The target is an ImmA/IrrE family metallo-endopeptidase from Dielma fastidiosa, or possibly one domain of it.

Target sequence: MKFKDIINTVLELDCFDAYCLADRLGIDLVYDNDMLQNEPAKLVCLPKHTMLYLNETLGTEEEYLIYHEIGHYVLHSDQGINKLFNNRRLEYEANMFASLCLVHADLTADYYSMYLISKGVPQKIALDFHEAIYQYKQTELFGDCWKILEC

Its site combines strands with neighbouring loops and helical residues. A 94-residue minibinder addresses it with two helices and an arginine-rich tail.

Starting binder: MSEEELDEERKKRLTKKFRRIQQRLREVDSEMEKAQKAMDSGDYDEKTEEEYDEAEEKRERILNEEMEEFADEYAEFLDSKGGRRRRRRRRRRR

A model of the two together, with the target as the first chain:
């Protein structure tokens, strides 16, 4: 999935509150450490139930974690629940989705990394997001130039 | 036995059931992944495809029957205990 497609998905959802978005999507937030095994969050997506188990003592990172799991729900529903944890590309996509949600898809800023880190996003992911935005902006500005040069 | 002790015992049984179901799902996903890798490499036969299909059917049974039953039981436990308000219903409409 291209980064542009993730941007469009976030824009279509048009929600600035992770708790509200979960509610709109029918995802039950359940704070229960016993359902977790050294994980801060776990999504269980079933035909009649969709539950997001959350650690009871999460701090500032809670919103990011909710958005990350919503990213899997929205972007990766076709690929089954358990396969999501073993796929680096799917995790990258969920990370980019969550980062976009945190910045409310505002692509006009020069730097996002410190803001995302302050929201509990791991440094590597914040840097990955910075790079994704940079590449996206370059593609939008110069995207058609090399097509002319390629024969 | 106090109500608190009964709730704790019920919670322990639900937790154990959940973990058992999750372990079975991981095992089935491993079987599917192994079969998929063989098919992707091109070194496979009809038995490999059958193994993938059998694992996929088992996965569907576990999710649609066992995990759904667990989810119902867990919801009933939360209702009897007066769980957090934010999650008072598993689904919402509006």
């Amino acid at each position: 999935m291209k980064f542009k497609d993730i941007i469009n998905t976030v824009l279509e959802l048009d929600c600035f509150d992770a708790y509200c978005l979960a509610d709109r999507l029918g995802i039950d937030l359940v704070y229960d450490n016993d359902m977790l095994q050294n994980e801060p969050a776990k999504l269980v997506c079933l035909p009649k139930h969709t539950m997001l188990y959350l650690n009871e003592t999460l701090g500032t990172e809670e919103e990011y974690l909710i958005y990350h799991e919503i990213g899997h729900y929205v972007l990766h529903s076709d690929q089954g629940i358990n396969k999501l944890f073993n796929n680096r590309r799917l995790e990258y996509e969920a990370n980019m989705f969550a980062s976009l949600c945190l910045v409310h898809a505002d692509l006009t800023a020069d730097y996002y990394s410190m803001y995302l880190i302050s929201k509990g996003v791991p440094q590597k992911i914040a840097l990955d997001f910075h790079e994704a935005i940079y590449q996206y902006k370059q593609t939008e500005l110069f995207g058609d130039c090399w097509k002319i040069l390629e024969c | 036995m106090s109500e608190e002790e009964l709730d704790e015992e019920r919670k322990k049984r639900l937790t154990k059931k959940f973990r058992r179901i999750q372990q079975r799902l991981r095992e089935v996903d491993s079987e599917m992944e192994k079969a998929q890798k063989a098919m992707d490499s091109g070194d496979y036969d009809e038995k490999t495809e059958e193994e993938y299909d059998e694992a996929e059917e088992k996965r569907e049974r576990i999710l649609n029957e066992e995990m759904e039953e667990f989810a119902d039981e867990y919801a009933e436990f939360l209702d009897s205990k007066g769980g957090r308000r934010r999650r008072r219903r598993r689904r919402r409409r509006r």

All structures and changes in binding here come from computation, not experiment. Every mutation is in the binder, and each variant is built on and compared with the current lead, initially the starting design.

## Variant 1

Q: Classify the predicted effect of p.Lys11Arg/p.Asp72Asn/p.Arg89Lys on binding as increased, decreased, or unchanged.

A: Decreased. In the lead, Lys11 on the first helix forms salt bridges with target Asp32 and Asp34, Asp72 on the second hydrogen-bonds to target His49, and tail residue Arg89 has no steady partner. The variant cannot be placed reliably, so its contacts and the responsible mutation are unknown.

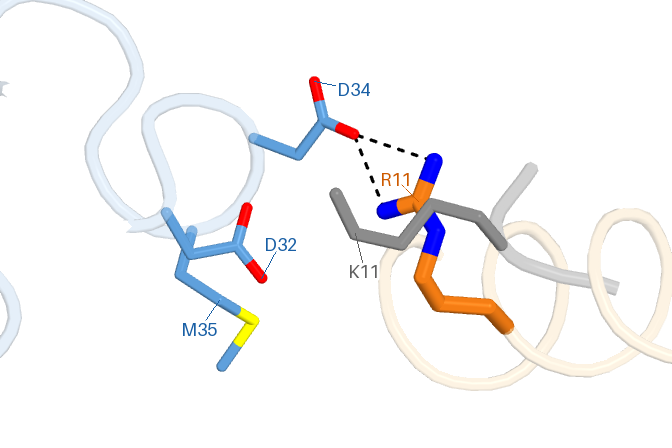
p.Lys11Arg near target Asp32, Asp34 and Met35, with the old side chain gray, the new one orange and target residues blue. Each close-up shows one of several predicted models, with close polar atoms joined by dashes; only those that persist from model to model count as bonds in the text.

## Variant 2

Q: What happens to predicted binding in the p.Asp29Ser variant?

A: It likely goes down. Binder Asp29, on the first helix, only grazes target Lys83, yet with serine the binding arrangement becomes uncertain. So faint a contact hardly explains the loss.

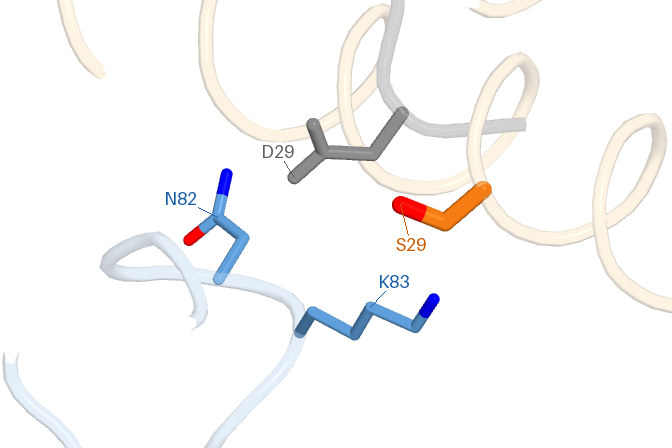
p.Asp29Ser near target Asn82 and Lys83.

## Variant 3

Q: Would you kindly tell me whether p.Glu68Asn/p.Ala71Val/p.Tyr74Leu is predicted to bind more tightly or more loosely than the current lead?

A: More loosely, with no dependable placement. Along the second helix, Glu68 originally meets target Leu46 and Lys48, Ala71 rests on target His49, and Tyr74 touches target Val30 while hydrogen-bonding to Asp32. Leucine cannot make that bond, but any of these mutations could be responsible.

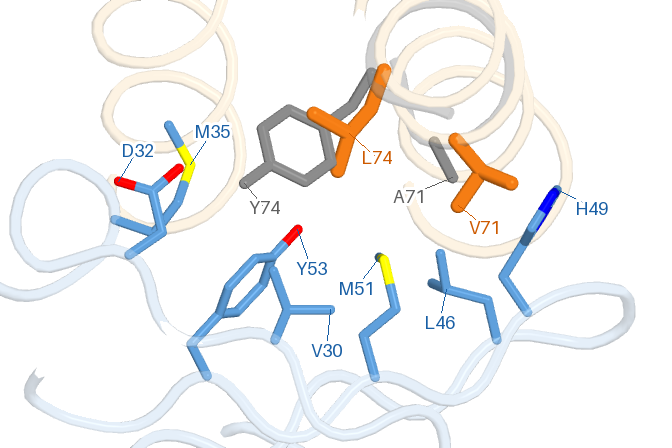
p.Tyr74Leu and p.Ala71Val, overlaid on the lead's pose, near target Val30, Asp32, His49 and Met51.

## Variant 4

Q: Is predicted binding increased, decreased, or unchanged by p.Leu25Gln/p.Asp29His/p.Arg59Met?

A: Decreased. Binder Leu25, on the first helix, has no lasting target contact, while Asp29 and second-helix Arg59 just brush target Lys83 and Asn82. The new complex is too uncertain to read, and the old contacts offer little explanation.

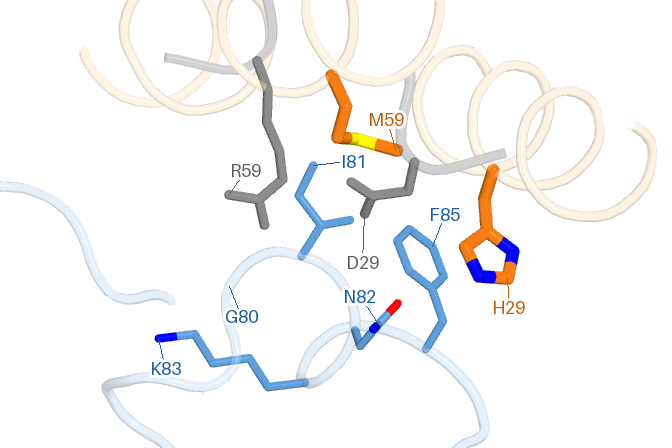
p.Arg59Met and p.Asp29His near target Asn82, Lys83 and Phe85.

## Variant 5

Q: What is expected to happen to binding with p.Asp29Met?

A: It likely falls, and no clear binding mode emerges. Methionine, like serine, removes a negative charge near target Lys83, although the contacts do not establish that as the cause.

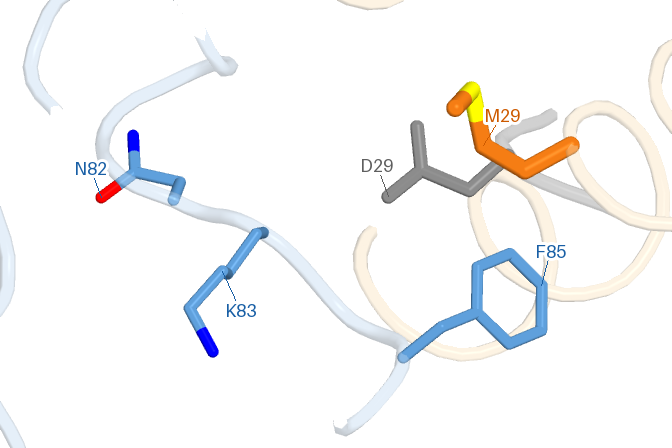
p.Asp29Met near target Asn82, Lys83 and Phe85.

## Variant 6

Q: Could you please say whether p.Phe18Met is predicted to bind more tightly or more loosely than the current lead?

A: More loosely. Binder Phe18, on the first helix, lies against target Met35, Lys42 and Tyr53, whereas the methionine variant has no trustworthy pose. A flat ring may suit this patch better than a flexible chain.

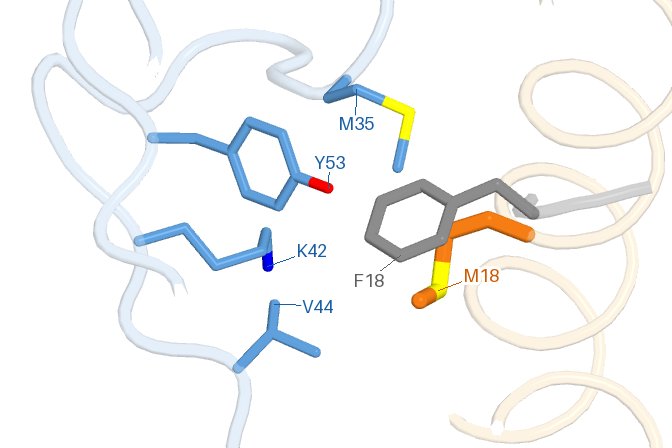
p.Phe18Met near target Met35, Lys42 and Tyr53.

## Variant 7

Q: Classify the predicted effect of p.Asp29Glu/p.Arg84Gln/p.Arg86Gln on binding.

A: Decreased, with the placement unresolved. Glutamate keeps the charge near target Lys83 but adds length. The glutamines remove positive charge from the tail, where Arg84 has no steady partner and Arg86 skims target Leu29. These marginal contacts identify no cause.

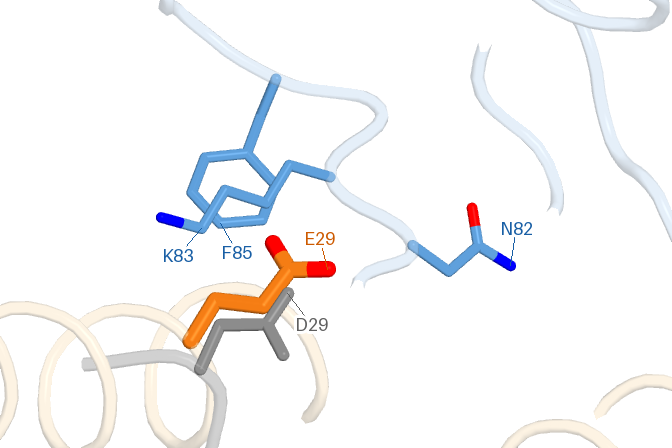
p.Asp29Glu near target Asn82, Lys83 and Phe85.

## Variant 8

Q: What happens to modelled binding in the p.Asn64Asp variant?

A: It likely drops. Binder Asn64, on the second helix, sits against target Pro47, and aspartate leaves the complex poorly defined. The shapes are similar, so the cost may come from putting a charge against proline's nonpolar ring.

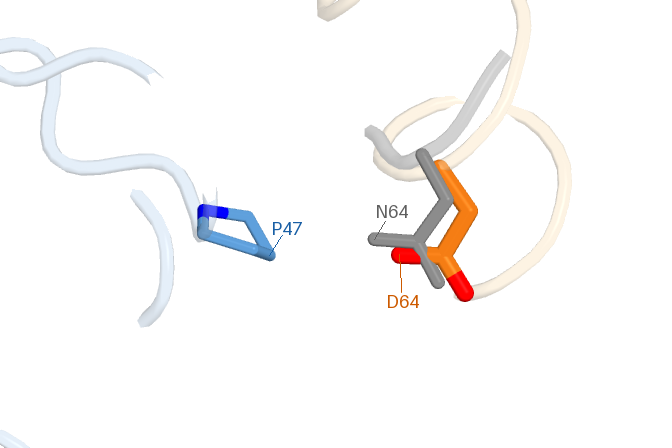
p.Asn64Asp beside target Pro47.

## Variant 9

Q: Would you be so kind as to compare the predicted binding of p.Met67Arg/p.Glu68Ala/p.Leu78Trp with the current lead's?

A: It is looser, with no convincing pose. Binder Met67 and Glu68 originally lean on target Leu46, while Leu78, further along the helix, has no steady contact. Adding charge and trimming a side chain beside a hydrophobic residue could both hurt, but neither is isolated.

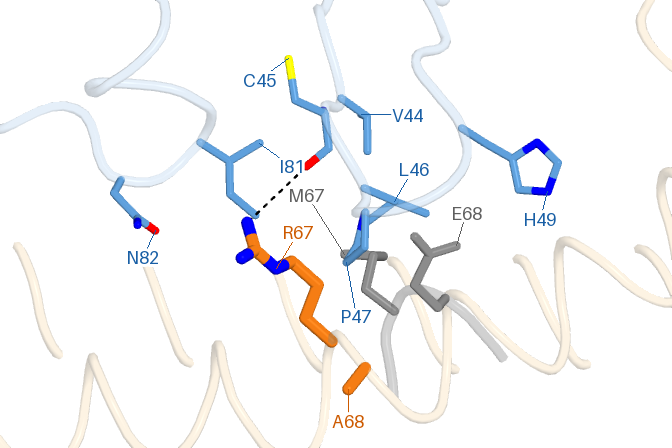
p.Met67Arg and p.Glu68Ala near target Leu46, Pro47 and His49.

## Variant 10

Q: Does p.Phe18Met/p.Arg19Asn/p.Arg59Gln leave predicted binding increased, decreased, or unchanged?

A: Decreased, and the docking is uncertain. Binder Arg19 only brushes target Asp34, Leu36 and Gln37, as Arg59 does target Asn82. Since p.Phe18Met lowers predicted binding alone, it may be enough to explain this result.

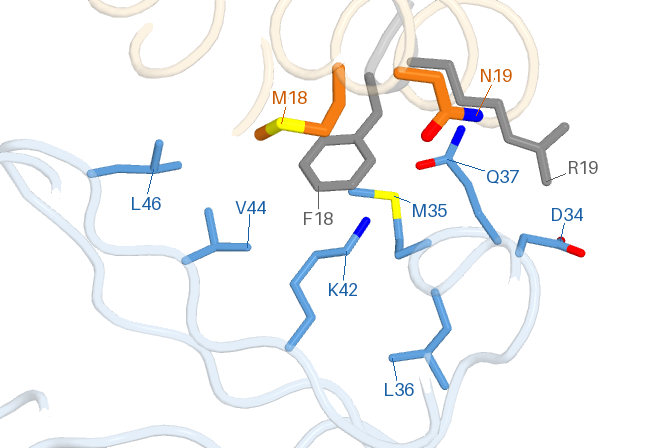
p.Phe18Met and p.Arg19Asn near target Asp34, Met35, Gln37 and Lys42.

## Variant 11

Q: What does p.Lys11Asn/p.Leu25Thr/p.Arg87Glu do to predicted binding?

A: It likely lowers it. Asparagine cannot reproduce Lys11's salt bridges to target Asp32 and Asp34, threonine replaces a leucine with no steady contact, and glutamate reverses the tail's charge beside target Leu29. Without a credible pose, these effects cannot be separated.

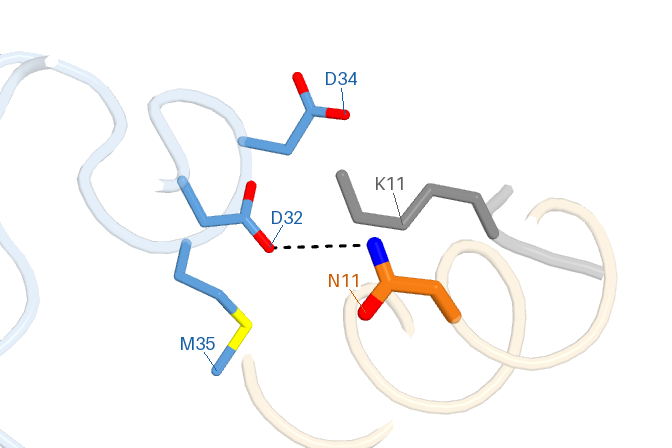
p.Lys11Asn near target Asp32, Asp34 and Met35.

## Variant 12

Q: Please tell me, is p.Ala75Leu predicted to bind more tightly or more loosely than the current lead?

A: Far more tightly. Binder Ala75, on the second helix, has no steady partner, but leucine reaches target His49 and Met51. The binder shifts, and its Tyr74 gains packing against target Met35 and Met51. Leucine probably fills nonpolar space that alanine leaves open. This variant becomes the current lead.

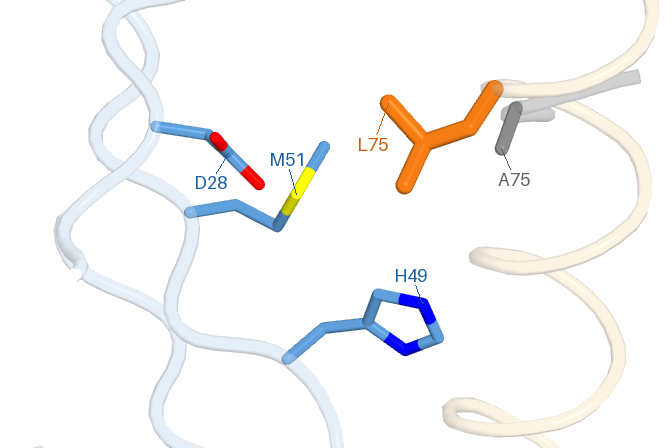
p.Ala75Leu near target Asp28, His49 and Met51.

## Variant 13

Q: Classify the predicted effect of p.Phe18His/p.Asp29Tyr/p.Arg84Phe on binding.

A: About unchanged. Binder His18 keeps target Met35 but loses Tyr53. Tyr29 adds target Asn82 to the Leu84 contact that Asp29 now makes, while binder Phe84 gives up the current lead's salt bridge to target Asp28. Elsewhere, binder Ala71 replaces Tyr74 against target Met51, and binder Arg19 loses its bond to target Asp34's backbone. Gains and losses may cancel, and the mutations are not kept.

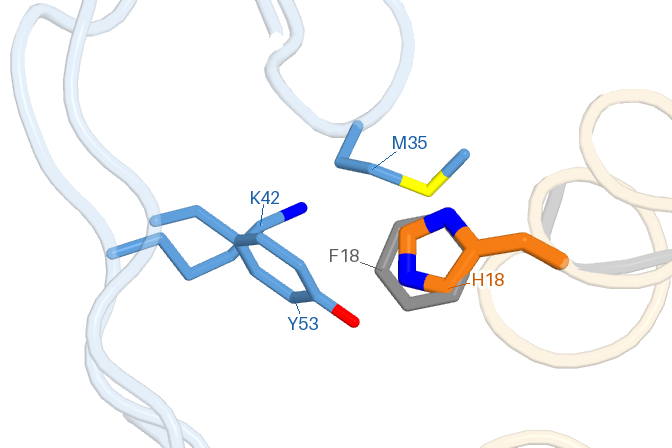
p.Phe18His near target Met35, Lys42 and Tyr53.

## Variant 14

Q: What happens to predicted binding with p.Arg19His/p.Asp29Tyr/p.Arg84Phe?

A: It likely goes down. Binder His19 keeps the bond to target Asp34's backbone and adds contacts with Met35 and Gln37. Tyr29 spreads along the target loop from Asn82 to Phe85. However, binder Phe84 again forfeits the salt bridge, and Tyr74 leaves target Met51. Those losses also occur in the previous variant, so the contacts do not explain the difference.

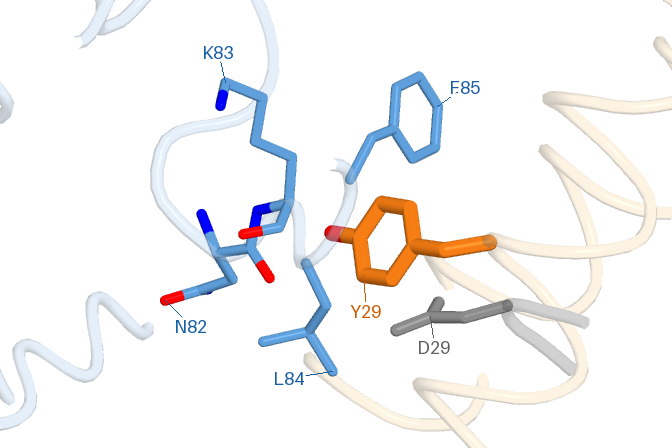
p.Asp29Tyr near target Asn82, Lys83, Leu84 and Phe85.

## Variant 15

Q: Would you kindly say whether p.Ala71Val is predicted to tighten or loosen binding?

A: It is predicted to loosen it greatly. Alanine touches target His49, and valine also reaches Leu46 and Met51, but the pose shifts and binder Tyr74 loses target Met51. The branched side chain probably crowds a close fit, and it also favors helices less. The lead keeps Ala71.

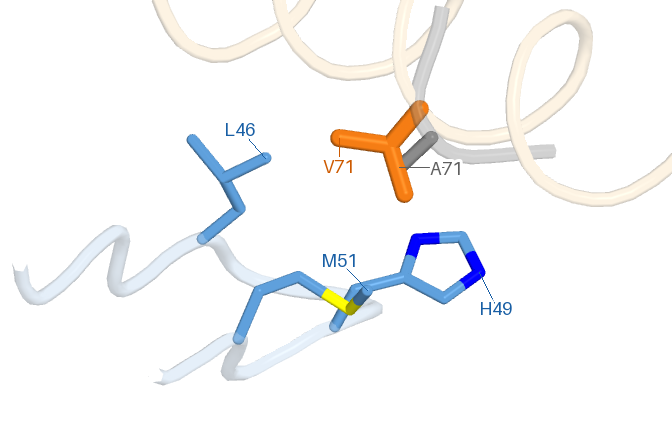
p.Ala71Val near target Leu46, His49 and Met51.

## Variant 16

Q: Is predicted binding increased, decreased, or unchanged by p.Lys11Tyr/p.Phe18His/p.Glu68Asp?

A: Increased. Binder Tyr11 trades salt bridges for hydrogen bonds to target Asp32 and Asp34, and lies against Asp34. His18 keeps target Met35 but not Tyr53. Asp68 loses glutamate's bond to target His49, retains Leu46 and the Lys48 backbone bond, and gains Pro47 packing and a Lys48 salt bridge. The pose shifts, separating binder Thr15 and Arg19 from target Asp34. The shorter acid may fit this loop better, but no mutation earns individual credit. All three are kept.

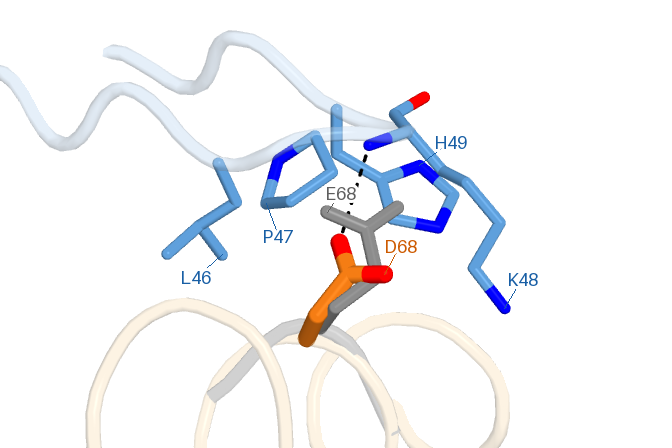
p.Glu68Asp near target Leu46, Pro47, Lys48 and His49.

## What the target wants

The best design carries p.Lys11Tyr/p.Phe18His/p.Glu68Asp/p.Ala75Leu. Its interface is modelled confidently, and its predicted binding far exceeds the start's.

Final binder: MSEEELDEERYKRLTKKHRRIQQRLREVDSEMEKAQKAMDSGDYDEKTEEEYDEAEEKRERILNEEMDEFADEYLEFLDSKGGRRRRRRRRRRR

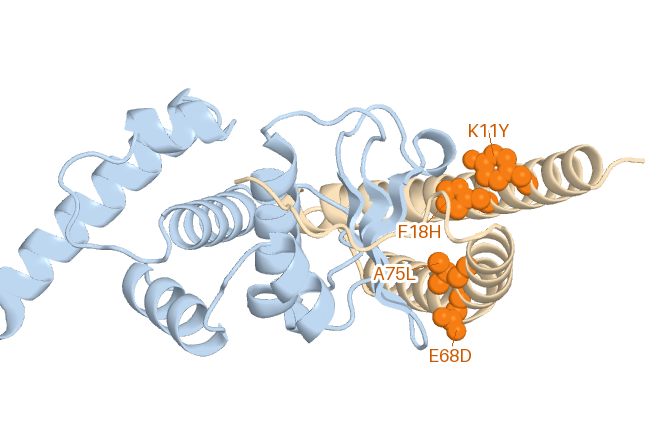
The final complex, with the target pale blue, the binder pale orange and side chains that differ from the start as orange spheres.

The predictions favor a second helix fitted closely to the target's strands. The clearest gain comes from leucine at binder position 75, against target His49 and Met51. Beside it, binder position 71 is best kept small, and Tyr74 covers target Val30, Met35, Met51 and Tyr53 while hydrogen-bonding to Asp32. Binder Leu63 and Met67 supply nonpolar cover for target Leu46.

Around this core, the models favor neutral Asn64 against target Pro47, and acids at binder positions 68 and 72 facing target Lys48. On the first helix, a hydrogen-bond donor at 11 suits target Asp32 and Asp34, and a ring at 18 suits target Met35, though the tyrosine and histidine are tested only alongside other mutations.

The predictions argue against valine at binder position 71 and, in the starting design, against aspartate at 64, methionine at 18, and serine or methionine at 29. They also warn against adding contacts for their own sake, since a side chain that touches more of the target can still lower predicted binding.